How can a small protein grip a surface that mixes greasy side chains with polar ones? This site, on a PAS domain S-box protein from Nostocales, sets isoleucines and aromatic rings beside glutamine, threonine and histidine. A binder has to cover the hydrophobic parts without leaving buried polar groups short of partners.

Target sequence: MTHYIDEILNTAPCGFLSFTDDGTIVMVNATLLELLGQELDELWGKKIELILPIASRIFYQTHFFPLLKMHGKAEEIYFSLKSKQGNHIPVLVNGMRREKAGSFINECIFIPIHQRIQYEDEILKAKKVAEAATIAQKQADKALYCAKEQGRNQSVIFSY

Starting 64-residue minibinder: PTEEEFEAYYADFSDKVRGILNDEEAGITKEEIIEAQRELYHEDDPMYVRAAKRMVAELEAELQ

Structure prediction before any mutation:
Amino acid sequence: MTHYIDEILNTAPCGFLSFTDDGTIVMVNATLLELLGQELDELWGKKIELILPIASRIFYQTHFFPLLKMHGKAEEIYFSLKSKQGNHIPVLVNGMRREKAGSFINECIFIPIHQRIQYEDEILKAKKVAEAATIAQKQADKALYCAKEQGRNQSVIFSY
Amino acid sequence: PTEEEFEAYYADFSDKVRGILNDEEAGITKEEIIEAQRELYHEDDPMYVRAAKRMVAELEAELQ
């Protein structure tokens, strides 16, 4: 039962991370490891600041973590993560603070914004192409209908 | 929000940023914080943006 849930989380299409209030990482899914180019033993037990560029570290301390502590959650927060190679990866973050075994665990999911922006761009482009094709088909149908009606009025009306 | 709510928010914001600056092991400079805060001005939270702008102005004045 628990192993099945862990496998779904481990390969979920979003990154997953949990950490203690002192910032110690205690769970990381395979999706997040792949996104960051990291191995589990490089992150497990390390401080969350390890994967945060300076801007995100400031934002984490001044805004994100206070929201988790005060409200129990932080939703739709823009963040940048830092890969092992030093690349900044923009992500959308949802965080939840949970009590477990008498202590608190902070759980976060991460969705890469670059892929989401690309996907939304492709959807918008496809929608514009489909709208243009619909308009062209309606114009072609109107022209065909007018030509057929003019020819039919000359020959079809006299048949009936 | 009220001005009093913002001033309390900024006091806490400022204390945390100054804590980062005082962490000698991290070695983060005022210039790095200024640049980092400007990258976050696109954040949608107006309270955060206002606090970040004020912090940048204070740090810039200190560097002159």

All structures and binding effects here are computed, not measured, and may be mistaken. Each change is made to the working design, meaning the best one so far.

## Design 1: A36Y and L40N

Q: In the binder's helix 2, A36 rests on target I54 and A55, and L40 on target A55 and F59. If the binder carried A36Y and L40N, would predicted binding get stronger?

A: No, it is predicted to weaken instead, and no reliable pose emerges. Tyrosine may crowd a snug spot, or asparagine may cover hydrophobic surface poorly. Neither is kept.

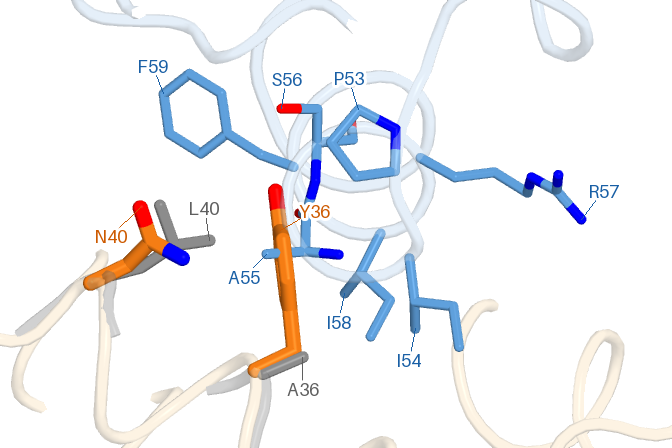
A36Y and L40N on the earlier pose near target I54, A55 and F59, with old side chains gray, new ones orange and target residues blue. These views use one predicted model apiece and draw its polar contacts as dashes; the text counts only contacts that most of the models share.

## Design 2: Y48R

Q: Binder Y48, in helix 3, lies against target F59 and H63. Does Y48R make this a weaker binder in the prediction?

A: Yes, a weaker binder is predicted, with no dependable placement. A flexible, charged chain probably substitutes poorly for a ring among rings. Y48 stays.

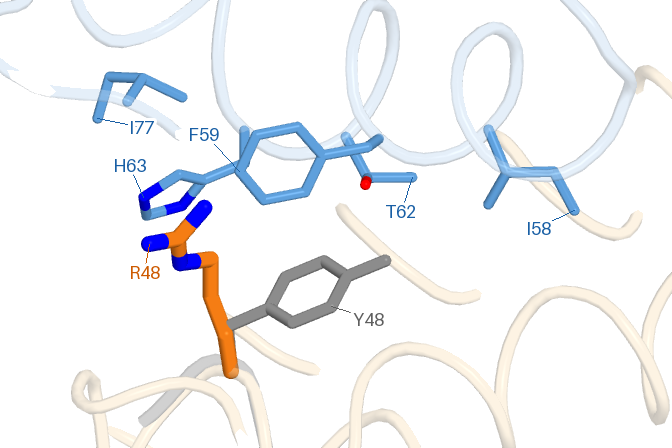
Y48R on the earlier pose, beside target F59 and H63.

## Design 3: K16N and Y48F

Q: Binder K16, in helix 1, contacts target Q61 and T62, while Y48 meets target F59 and H63. Might a variant with K16N and Y48F be expected to bind more poorly?

A: Yes, poorer binding is expected, and both changes are dropped. The pose is uncertain, and this pair cannot separate shortening the lysine from removing the hydroxyl.

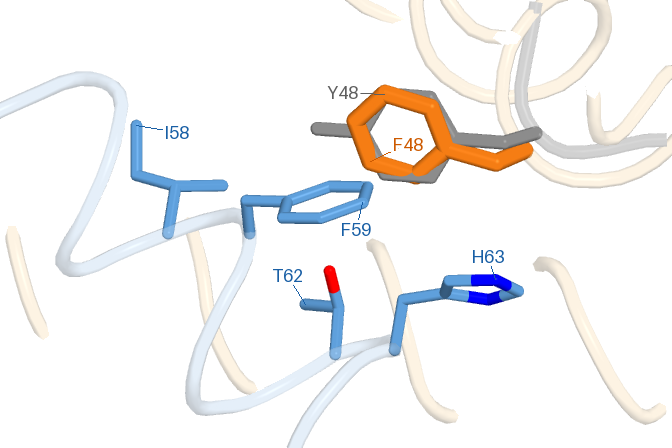
Y48F near target F59 and H63.

## Design 4: A52L

Q: Binder A52, in helix 3, has no consistent target contact. In which direction does A52L push predicted binding?

A: Upward, so L52 joins the working design. Leucine makes no consistent contact either, but binder I28 now reaches target R57, binder E39 hydrogen-bonds to target H88, and binder Y48 to the backbone of target F59. The benefit may be indirect, through how the binder's helices settle together.

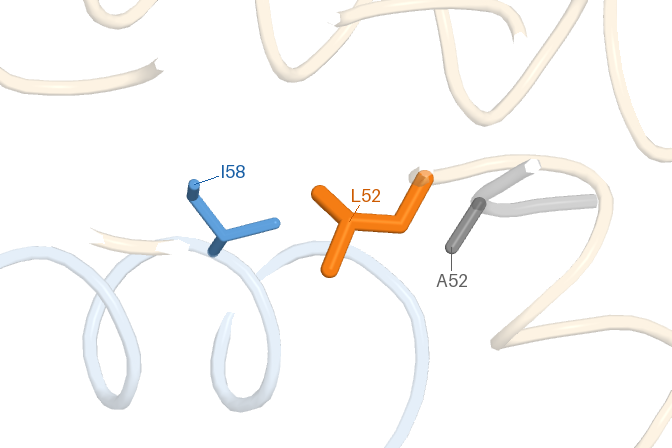
A52L with target I58.

## Design 5: E39G and Y48K

Q: Binder E39, in helix 2, bonds to target H88, and Y48 holds target F59 by packing and a hydrogen bond. What do E39G and Y48K do to binding?

A: They greatly weaken predicted binding and are discarded. No trustworthy pose remains. Glycine may loosen the helix, and lysine cannot offer an aromatic face.

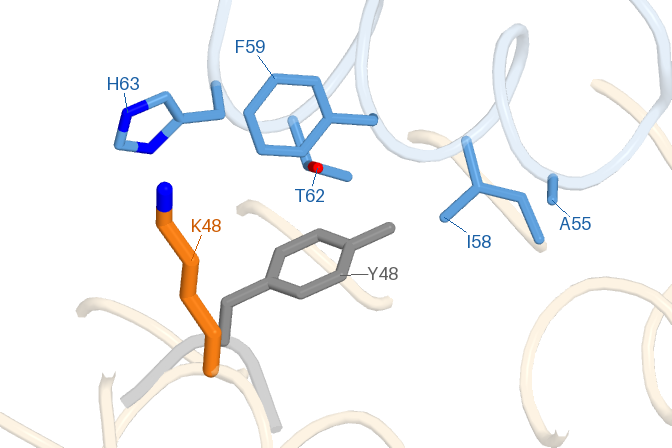
Y48K on the earlier pose, near target F59 and H63.

## Design 6: H42F

Q: Binder loop residue H42 touches target F59 and Y78 and hydrogen-bonds to the latter's backbone. If the binder carried H42F, would predicted binding get stronger?

A: No, it is predicted to stay about the same, so H42 remains. Phenylalanine keeps only the packing against target Y78, and binder Y48 also loses its hydrogen bond. Perhaps these bonds add little over bonds to water.

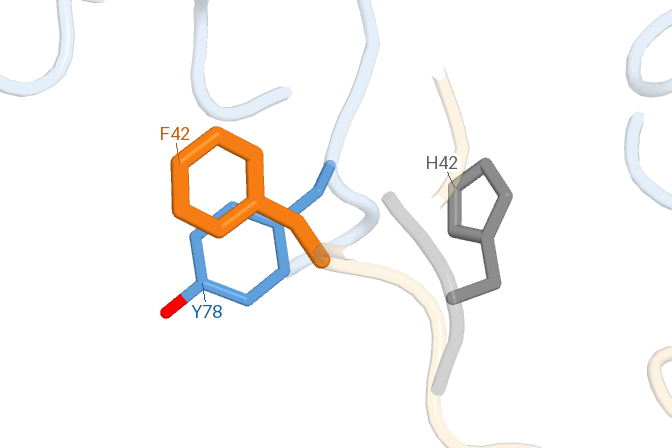
H42F beside target Y78, with the old binder laid onto the new pose.

## Design 7: F13S and Y48F

Q: Binder F13, in helix 1, covers target I58 and T62, and Y48 packs against and bonds to target F59. Do F13S and Y48F make a weaker binder in the prediction?

A: Not weaker; it is predicted to be stronger, in fact, and both carry forward. S13 keeps target T62, while F48 meets target F59 and H63. Binder L40 gains target I58 and F59, and binder D45 gains target H63, though the contacts with target R57 and H88 lapse. Shedding the hydroxyl may seat the ring better, but neither change is isolated.

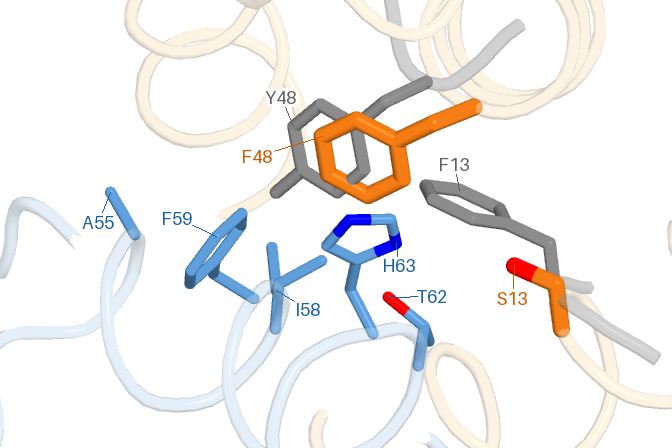
Y48F and F13S around target I58, F59, T62 and H63.

## Design 8: K16T and V17H

Q: In binder helix 1, K16 lies along target Q61 and hydrogen-bonds to its backbone, while V17 grazes target I58 and T62. Might K16T with V17H be expected to bind more poorly?

A: Yes, much poorer binding is expected, with no convincing pose. Threonine may fall short of the backbone, or histidine may crowd the interface. Neither is kept.

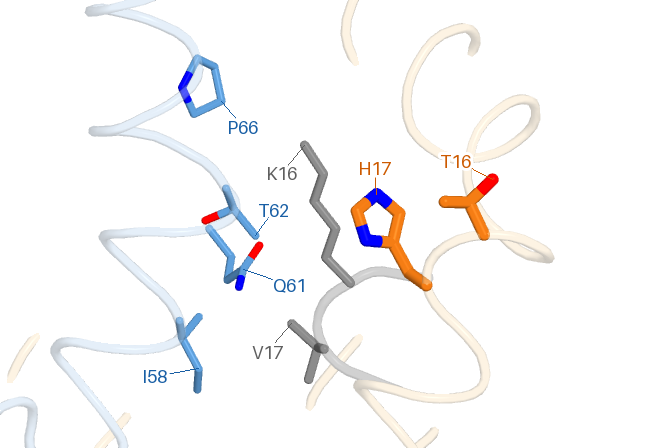
K16T and V17H on the earlier pose, near target I58, Q61 and T62.

## Design 9: F48W and L52I

Q: In binder helix 3, F48 sits against target F59 and H63, and L52 brushes target I58. In which direction do F48W and L52I push predicted binding?

A: Sharply downward, so the working design stands. The model cannot place this variant reliably. Tryptophan may be too bulky, or isoleucine's branching near the backbone may disturb helix packing.

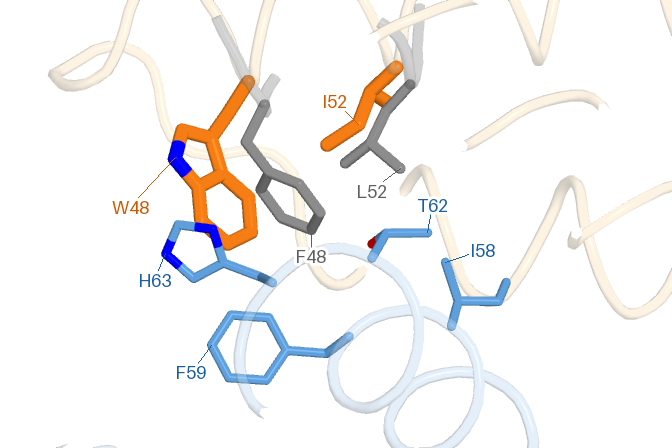
F48W and L52I on the earlier pose, near target I58, F59 and H63.

## Design 10: K16N

Q: Binder K16 still packs against target Q61 and bonds to its backbone. What does K16N alone do to binding?

A: It greatly weakens predicted binding and leaves the pose unresolved, so K16 stays. Lysine's long chain and charged tip probably supply reach and bonding that short, neutral asparagine cannot.

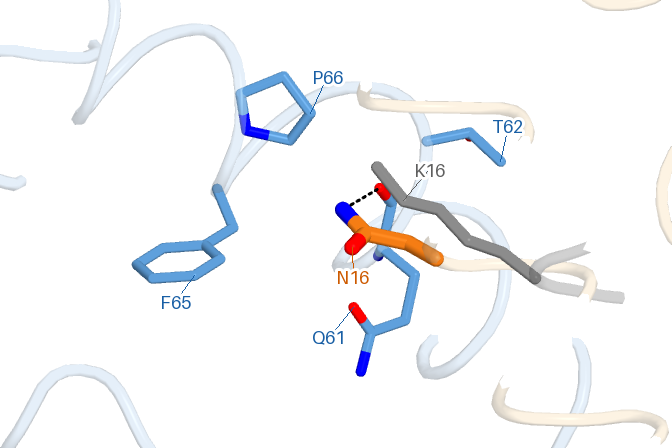
K16N near target Q61 and T62.

## Design 11: E43R

Q: Binder loop residue E43 leans on target F59. If the binder carried E43R, would predicted binding get stronger?

A: Yes, it is predicted to get much stronger, and R43 enters the working design. Arginine contacts target F59 and Y78 and hydrogen-bonds to the Y78 backbone, while binder E39 gains target A55. Its flat guanidinium group likely suits these rings, and unlike glutamate it can donate a hydrogen bond to a backbone carbonyl.

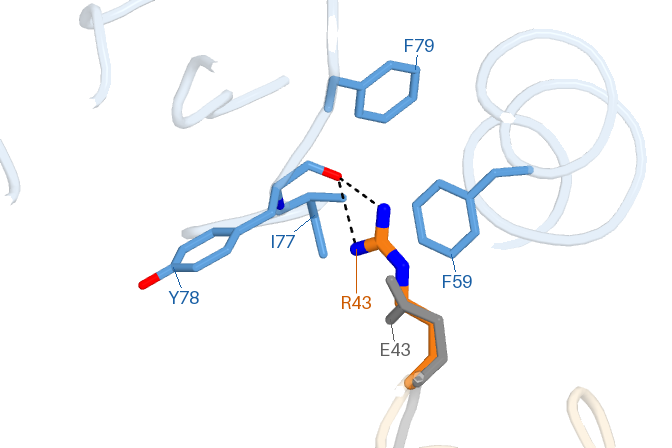
E43R beside target F59 and Y78.

## Design 12: I28V and R43N

Q: In the binder's loops, I28 touches target I54, and R43 engages target F59 and Y78. Do I28V and R43N make a weaker binder in the prediction?

A: Yes, a far weaker one is predicted, and both are dropped. V28 still touches target I54, but N43 only skims target F59 and H63, and binder E39 loses target A55. Losing the hold on target Y78 seems the likelier cause, though valine may contribute.

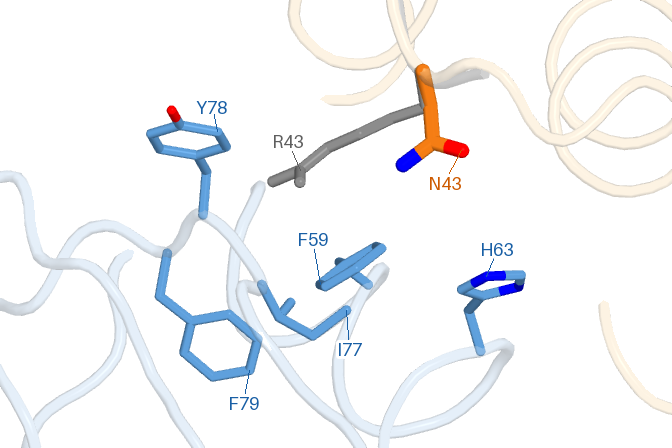
R43N with target F59, H63 and Y78.

## Design 13: F48L

Q: Binder F48 packs against target F59 and H63. Might the F48L variant be expected to bind more poorly?

A: Yes, far poorer binding is expected, without a credible pose, so F48 stays. Leucine is hydrophobic too, which suggests that the ring's size and flatness matter.

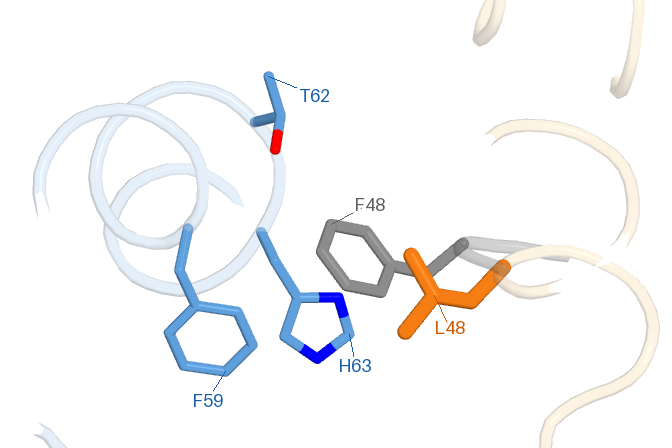
F48L on the earlier pose, beside target F59 and H63.

## Design 14: E32L and R43K

Q: Binder E32, in helix 2, lies on target I54, while R43 spans target F59 and Y78. In which direction do E32L and R43K push predicted binding?

A: Steeply downward, and neither is retained. The binder shifts: L32 keeps target I54, K43 merely grazes target Q154, and E39 leaves target A55. Positive charge alone may not replace arginine's shape and bonding, although E32L could share the blame.

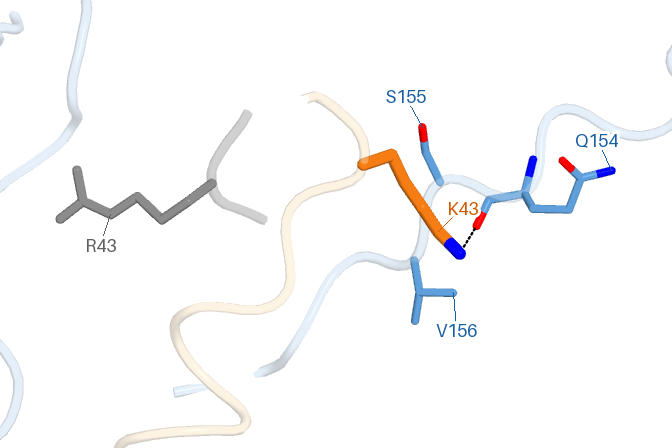
R43K near target Q154, with the old binder laid onto the new pose.

## Design 15: Y9D and L52I

Q: Binder Y9, in helix 1, lightly touches target T62 and H63, and L52 just reaches target I58. What do Y9D and L52I do to binding?

A: They severely weaken predicted binding, leave no reliable pose and are set aside. Such faint contacts do not explain the loss; the binder's own packing may suffer.

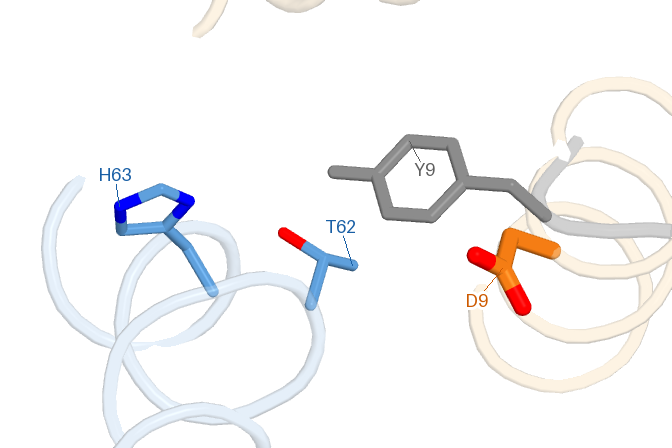
Y9D on the earlier pose, near target T62 and H63.

## Design 16: S13F and Q37L

Q: Binder S13 contacts target T62, and Q37, in helix 2, contacts target I58. If the binder carried S13F and Q37L, would predicted binding get stronger?

A: Yes, it is predicted to get stronger, and both are kept. Each position retains its partner. Leucine plausibly matches the greasy target I58 better than glutamine, and phenylalanine may bury more surface, but their shares are unknown.

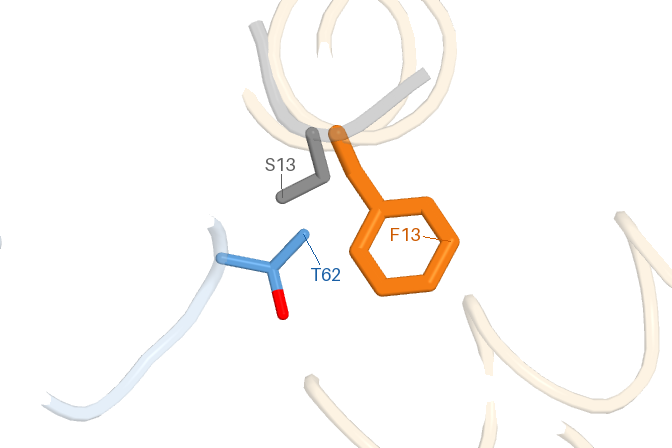
S13F beside target T62.

## What the target asks for

The best design overall carries Q37L, E43R, Y48F and A52L, with F13 restored, and is predicted to bind far better than the start, in a confidently modelled pose.

Final sequence: PTEEEFEAYYADFSDKVRGILNDEEAGITKEEIIEALRELYHRDDPMFVRALKRMVAELEAELQ

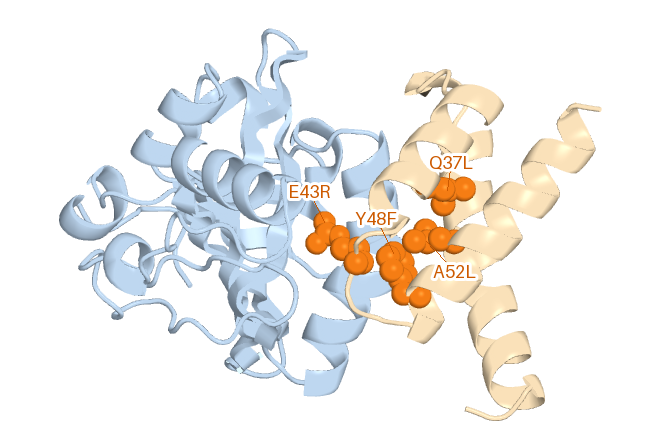
The final complex, with the target pale blue, the binder pale orange and side chains that differ from the start as orange spheres.

The predictions favor hydrophobic cover over target I54, A55, I58 and F59, supplied by binder I20, I28, I33, A36, L37 and L40, with binder F13 on target T62. Three binder positions look particularly specific: a long lysine at 16 against target Q61 and T62, an arginine at 43 reaching target F59 and the Y78 backbone, and a phenyl ring at 48 against target F59. Leucine is favored at binder position 52 despite little direct contact.

The predictions argue against shortening binder K16 or putting a charged or aliphatic residue at 48. With less certainty, because the changes come in pairs, they also disfavor asparagine or lysine at 43, tryptophan at 48, isoleucine at 52, and bulk at 36 combined with polarity at 40.